The target is subunit F of a V-type ATP synthase from Eubacteriales: MRYKIAAMGRPDEVFPFLQIGIDTFAPEGGNALSRQVAGLVKEGYALFFVSQDCLAKNPALLSSYDHHPSVTIVPIPGLVSEQSLGLERIQSMVEKALGQNIL

The starting design is a 90-residue minibinder: DIIFIMKIIFELKKGNKIETDVKLLRDEDGNFELSVKAYFYENENGKLKLKLRYEETVNYYKYDGVNDDDIRDARKEIIADTIIELAKEL

Folding the sequences together gives this model.
């Protein structure tokens, strides 16, 4: 399967992704963000790294694709968000593995 | 035993790409292992060159079972994490 990756956020938030050749976009405000993402899905994007500020302002976006077979919305780790989100993701993976393997 | 293998390719700018190989195994004890290997290829004058690779695994205890939703969620999460790690190393 072939897809594209989008990173959406401030320049400093998306810069690491830009360096490897990931397409970056300035996120549209409010409800337009969901429409922007849906349009990009039609263009073959399936993995979206989105700034946490944008997700906080459009909380339904993350849940809209929870059960989607290929499209994934991922909060971008930022200065504050990277500490919080990255730790939560690692902790979730460890907790899932430990619960399954300890038993 | 290999339960399934899946290849997902992410097309990037400048002809770069990330290939991900997703594999679900059942080991000799009957436990499950989901493995994602990510390979970053950079296009140098029309030729792809492997620059970085990353691998992450998740293990499942045999008596807990493994359902399709959990595998999908773990696959999506691990793929995202491998790409974040690739981006950090550049």
């Amino acid at each position: 399967m072939r897809y594209k990756i989008a990173a959406m956020g401030r320049p400093d938030e998306v810069f690491p992704f830009l360096q490897i050749g990931i397409d970056t976009f300035a996120p549209e405000g409010g409800n337009a963000l969901s429409r922007q993402v849906a349009g990009l899905v039609k263009e073959g994007y399936a993995l979206f790294f989105v700034s946490q500020d944008c997700l906080a302002k459009n909380p339904a976006l993350l849940s809209s694709y929870d059960h989607h077979p290929s499209v994934t919305i991922v909060p971008i780790p930022g200065l504050v968000s990277e500490q919080s989100l990255g730790l939560e993701r690692i902790q979730s993976m460890v907790e899932k593995a430990l619960g399954q393997n300890i038993l | 035993d290999i339960i399934f293998i899946m290849k997902i390719i992410f097309e990037l700018k400048k002809g770069n790409k990330i290939e991900t190989d997703v594999k679900l195994l059942r080991d000799e004890d009957g436990n499950f292992e989901l493995s994602v290997k990510a390979y970053f290829y950079e296009n140098e004058n029309g030729k792809l060159k492997l620059k970085l690779r990353y691998e992450e695994t998740v293990n499942y205890y045999k008596y807990d079972g493994v359902n399709d939703d959990d595998i999908r969620d773990a696959r999506k999460e691990i793929i995202a994490d491998t790409i974040i790690e690739l981006a950090k190393e550049l």

The binder's first strand pairs with the target's N-terminal strand, from Met1 to Tyr3. Its helix lies across a hydrophobic patch around target Phe17, Ile20 and Phe49, and reaches the target loop that follows Tyr65. All structures and effects described here are a model's predictions, plausible but untested by experiment. Each variant edits the reference, meaning the best binder so far.

E11D with K76R comes out behind in the prediction. Binder Asp11 keeps the salt bridge to target Arg2. Binder Lys76 donates hydrogen bonds to the backbone of target Tyr65, Asp66, His68 and Val71, whereas arginine trades the Tyr65 bond for one to Thr72. A compact ammonium group may fit this ring of carbonyls better than a broad guanidinium.

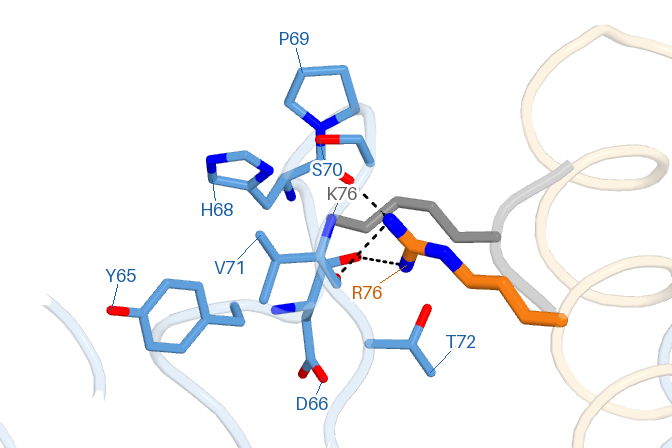
K76R beside target Tyr65, Asp66, His68 and Val71, with the old side chain gray, the new one orange and target residues blue. Each close-up shows one of several predicted models, with close polar atoms joined by dashes; the text goes by what most predictions agree on, which may be fewer bonds.

E11D, I84Y, K88M and L90Q together are predicted to be advantageous. On the binder helix, Tyr84 keeps isoleucine's contacts with target Phe49 and Pro77 and adds Phe17. Position 88, which only grazed target Glu82, now lays a methionine against target Pro16 and Phe17. Covering this greasy patch probably outweighs losses such as binder Leu90's contact with target Ile20. All four edits enter the reference.

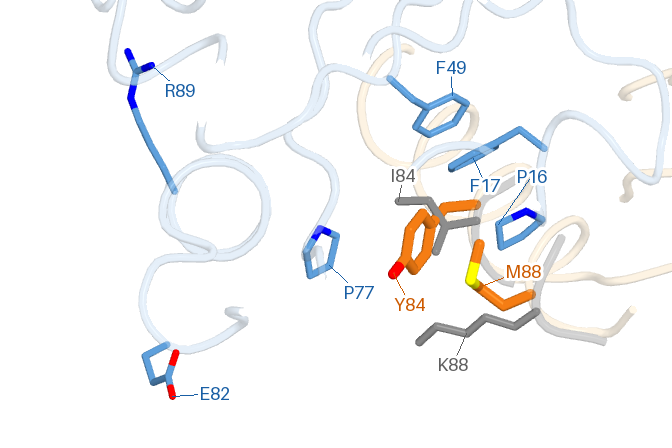
I84Y and K88M with target Pro16, Phe17, Phe49 and Pro77.

The variant with L12A, Y60I, D73P and Y84F is less likely to bind, by the model. Binder Phe84 retains tyrosine's partners, but Ala12 no longer reaches target Ile22, and the helix loses bonds to the target's Asp66 and Pro69 backbone. Proline may disturb the helix, though its share cannot be separated.

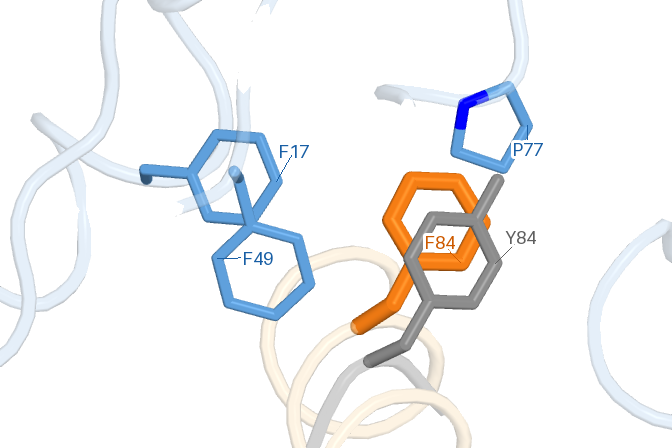
Y84F against target Phe17, Phe49 and Pro77.

K7R and K62M are predicted to be tolerated, and the reference stands. Binder position 7 bonds to target Met1 through its backbone, which arginine supplies equally well. Position 62 has no lasting target contact either way.

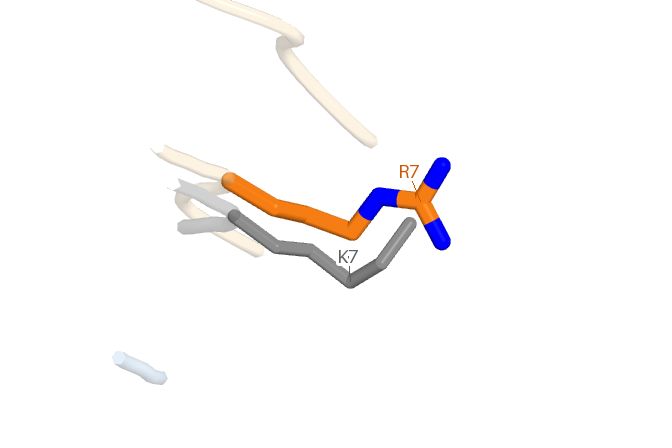
K7R, with no target residue near enough to draw.

L12Y, Y61M, D73S and E77P are expected to hurt badly. The model cannot place this binder with confidence, so there are no new contacts to read. Tyrosine may crowd leucine's spot beside target Gly21 and Ile22, and proline, lacking a backbone NH, may break the binder helix.

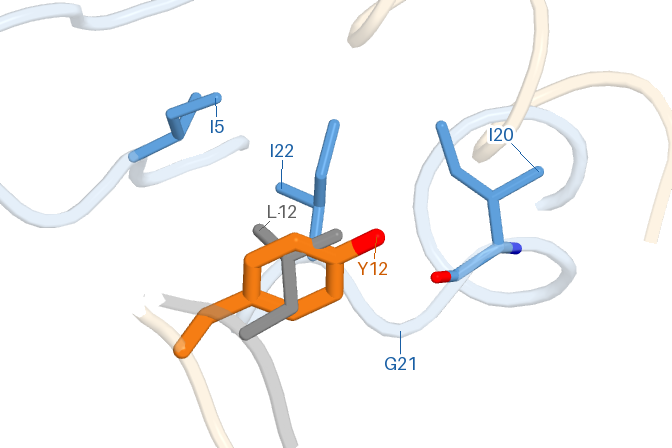
L12Y laid onto the reference pose, near target Ile5, Ile20, Gly21 and Ile22.

Combining I9M, E77Y, I83M and Y84M puts the design far behind in the prediction. Binder Met84 keeps tyrosine's partners, Met83 loses target Leu47, and Tyr77 finds target Asp66. Probably more important, the strand pairing comes apart: binder positions 7, 9 and 11 lose their backbone bonds to target Met1 and Tyr3.

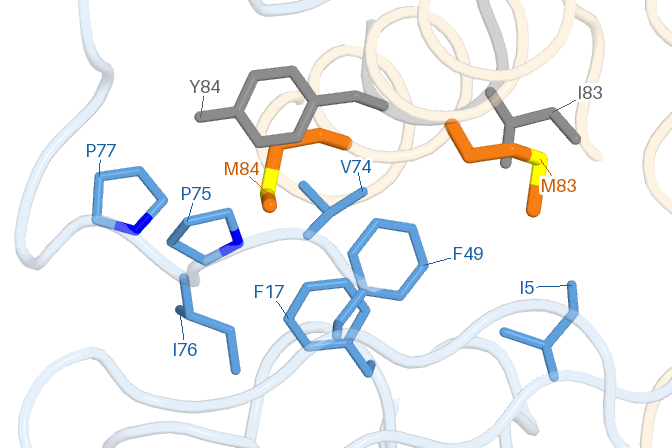
Y84M and I83M among target Ile5, Phe17, Phe49 and Pro77.

Y61K with I83V comes out about level and is not kept. Binder position 61 gives up only a glancing contact. The shorter Val83 loses target Ile5 but still meets Leu47 and Phe49, apparently enough hydrophobic contact here.

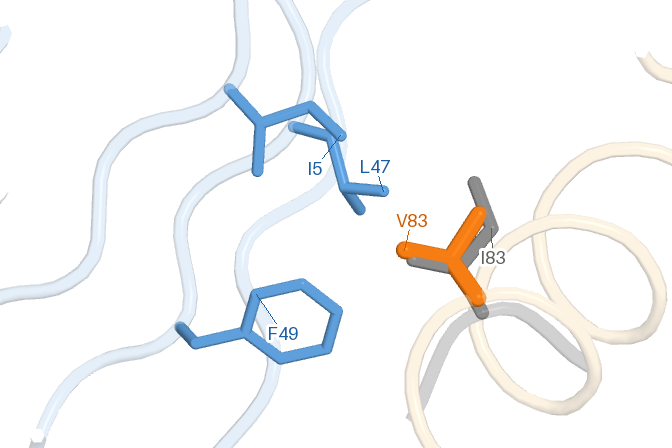
I83V with target Ile5, Leu47 and Phe49.

I9V and A80K make binding much less likely, by the model. Binder Val9 preserves the strand contacts. Ala80 sits lightly against target Leu47, Phe49, Thr72 and Val74; its lysine replacement presses on Val74, and helix bonds to target Tyr65 and Pro69 disappear. A long, charged side chain may wedge this largely nonpolar seam open.

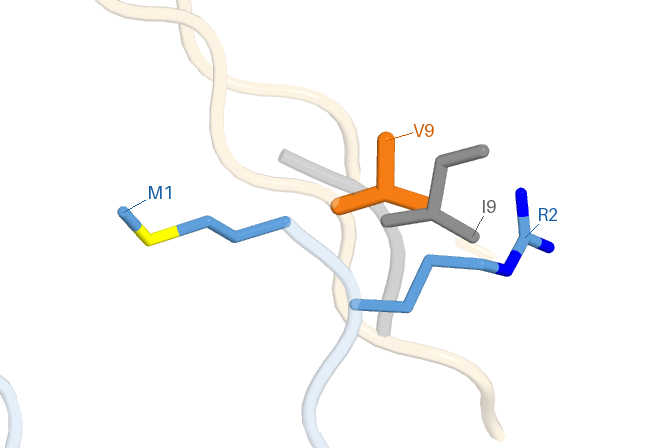
I9V beside target Met1 and Arg2.

Y60F with K76W is predicted to be damaging. Tryptophan rests against target Tyr3, Ser70 and Thr72 and bonds to the Pro69 backbone, but lysine's hydrogen-bond network is gone. Added surface seems a poor substitute for it. Binder position 60 loses only a faint touch on target Leu98.

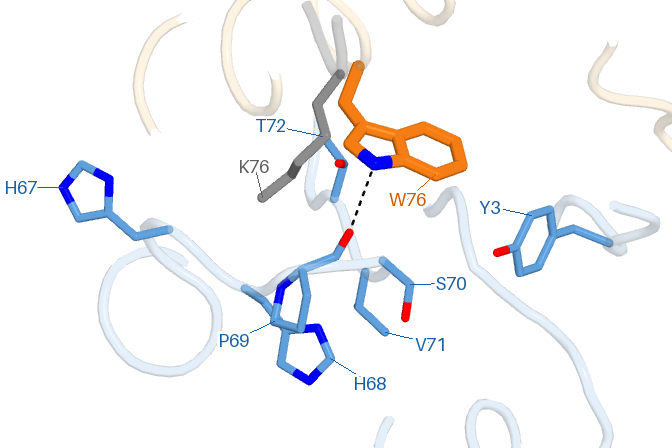
K76W with target Tyr3, Pro69, Ser70 and Thr72.

Y60S and K62R leave the prediction about the same, so the reference holds. Both new side chains merely brush target Leu98, suggesting that this edge of the binder contributes little.

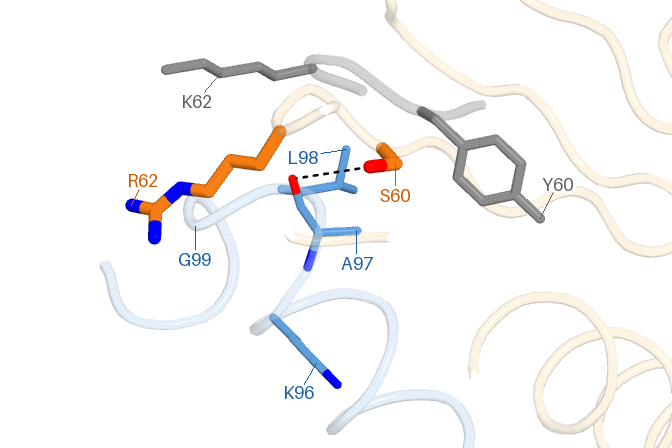
Y60S and K62R near target Lys96 through Gly99.

I9L with K62E is expected neither to help nor to hurt, and is set aside. Binder Leu9 maintains the backbone bonds to target Met1 and Tyr3 and still leans on Arg2, while binder Glu62 stays clear of the interface.

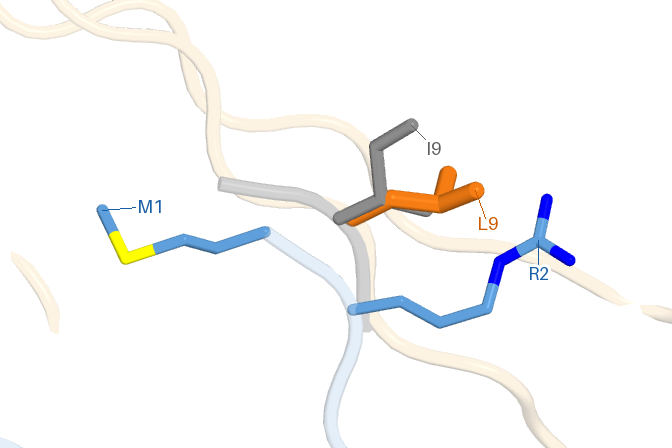
I9L next to target Met1 and Arg2.

D73E and K76R fall behind in the prediction. Binder position 73 remains peripheral. Arg76 again gains a bond to target Thr72, this time losing His68, and binder Arg72 and Arg75 lose contacts with target His67 and Pro69. Both variants with arginine at 76 suggest that positive charge alone does not satisfy this loop.

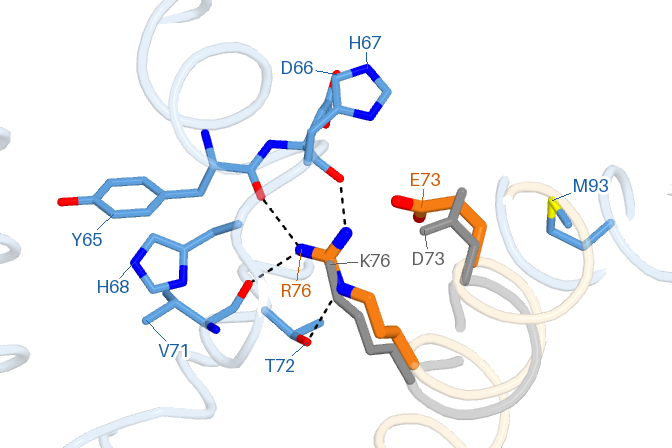
K76R and D73E with target Tyr65 through His68, Val71, Thr72 and Met93.

L12H, Y61W, A74D and E77D are predicted to be very damaging. Binder His12 only skims target Ile5 and Gly21, where leucine nestled against Gly21 and Ile22. Binder position 77 loses target Ile90, and Lys76 loses its bond to target Tyr65. Both strand and helix appear to loosen, with no single edit clearly responsible.

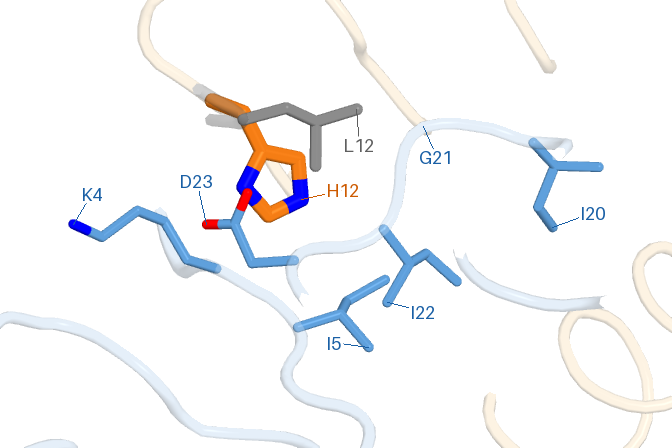
L12H near target Ile5, Gly21 and Ile22.

With F10L and N16S, the design comes out far behind in the prediction. Binder Leu10 still meets target Tyr3 and Ile5, and position 16 loses only a slight contact with target Ile20. These local changes do not explain so large a drop, although the binder also shifts and sheds contacts with target Tyr65, His67 and Pro69.

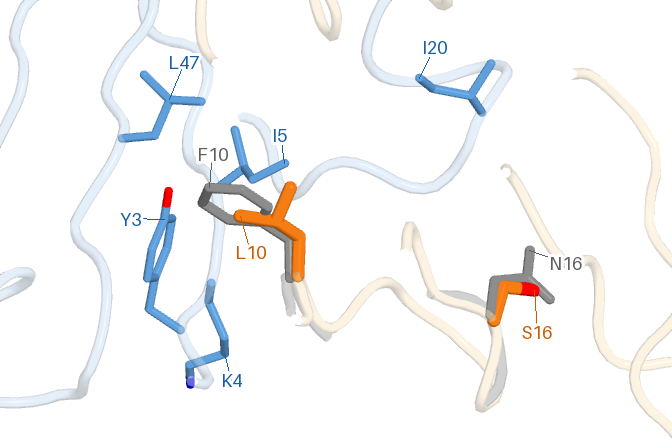
F10L and N16S with target Tyr3, Ile5, Ile20 and Leu47.

I8V and I83V are predicted to be tolerated, leaving the reference unchanged. Binder Val8 keeps target Tyr3 while losing Met1, and binder Val83 again keeps target Leu47 and Phe49. Both positions seem able to spare a carbon.

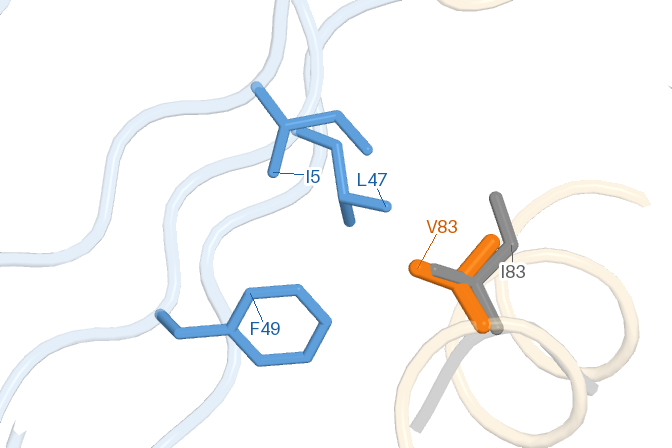
I83V facing target Ile5, Leu47 and Phe49.

L12K with I18V is far less likely to bind, by the model. Binder Lys12 makes no stable target contact, and the strand's backbone bonds to target Met1 vanish. Binder Val18 still grazes target Ile20, so the likelier cause is a charge placed where leucine met nonpolar surface.

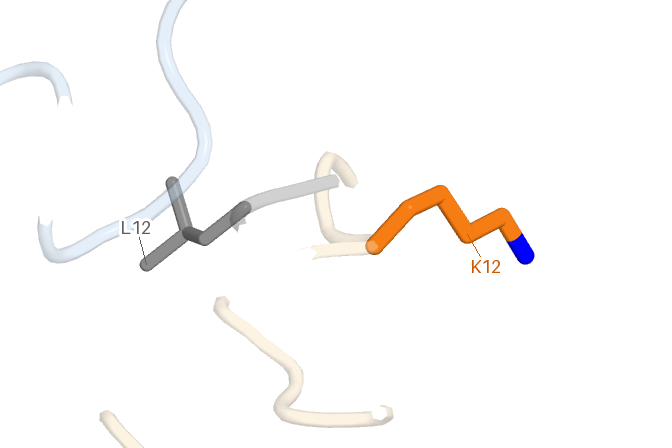
L12K with the old binder laid onto the new pose and no target residue close enough to draw.

V66I, R72A, K76I and E77L are expected to hurt severely. Binder Ala72 cannot reach target His67 or Pro69, and binder Ile76 touches target Thr72 but has no side-chain donor for the loop's carbonyls. Hydrophobic replacements appear ill suited to this polar end of the site.

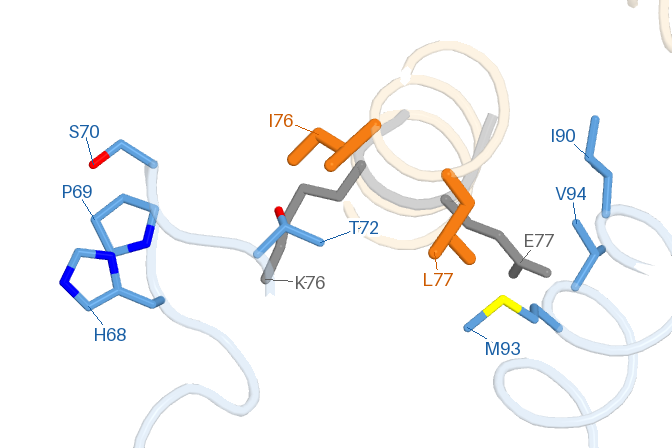
K76I and E77L with target His68, Pro69, Thr72, Ile90 and Met93.

D81S with L86Y comes out ahead in the prediction, and both edits are kept. Binder Leu86 had no consistent target contact, whereas tyrosine reaches target Ile20, which binder Phe40 releases as the pose shifts. Position 81 has no steady partner just before or after the edit. The new aromatic contact is a plausible explanation, though neither edit is tested alone.

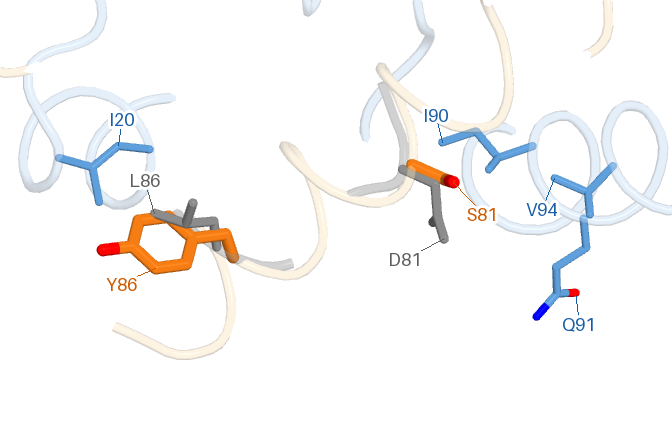
D81S and L86Y with target Ile20, Ile90, Gln91 and Val94.

The best design overall carries E11D, D81S, I84Y, L86Y, K88M and L90Q. It comes out far ahead of the start in the prediction, with a confidently modelled interface.

Its sequence is: DIIFIMKIIFDLKKGNKIETDVKLLRDEDGNFELSVKAYFYENENGKLKLKLRYEETVNYYKYDGVNDDDIRDARKEIIASTIYEYAMEQ

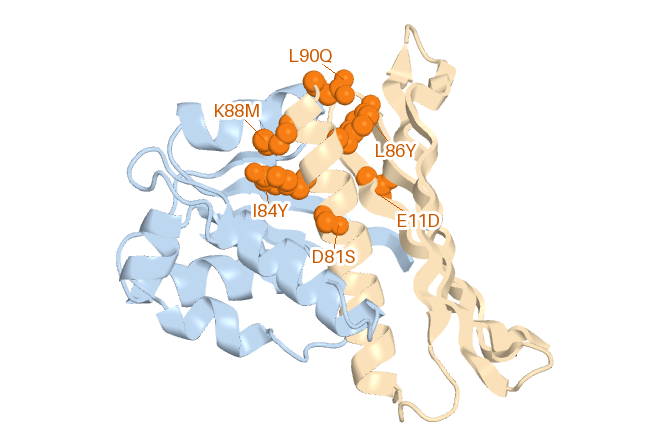
The final complex, with the target pale blue, the binder pale orange and side chains that differ from the start as orange spheres.

Against this target, the predictions favor a binder strand whose positions 7, 9 and 11 pair with the backbone of target Met1 and Tyr3. An acid at 11 faces target Arg2, and binder Lys13 faces target Asp23. Leucine is favored at 12, where variants with alanine, tyrosine, histidine or lysine all fall behind, and phenylalanine is the safer choice at 10. Because edits always come in groups, these preferences are inferences.

On the binder helix, the predictions favor Lys76 pointing into the target loop's carbonyls, supported by Arg72 and Arg75, with a small residue at 80 and isoleucine or valine at 83. Large side chains with ample nonpolar surface, here Tyr84, Tyr86 and Met88, cover target Pro16, Phe17, Ile20 and Phe49. Binder positions 60 to 62 appear forgiving. The changes to avoid are prolines in the helix, lysine at 12 or 80, replacement of Lys76, and anything that unzips the paired strands.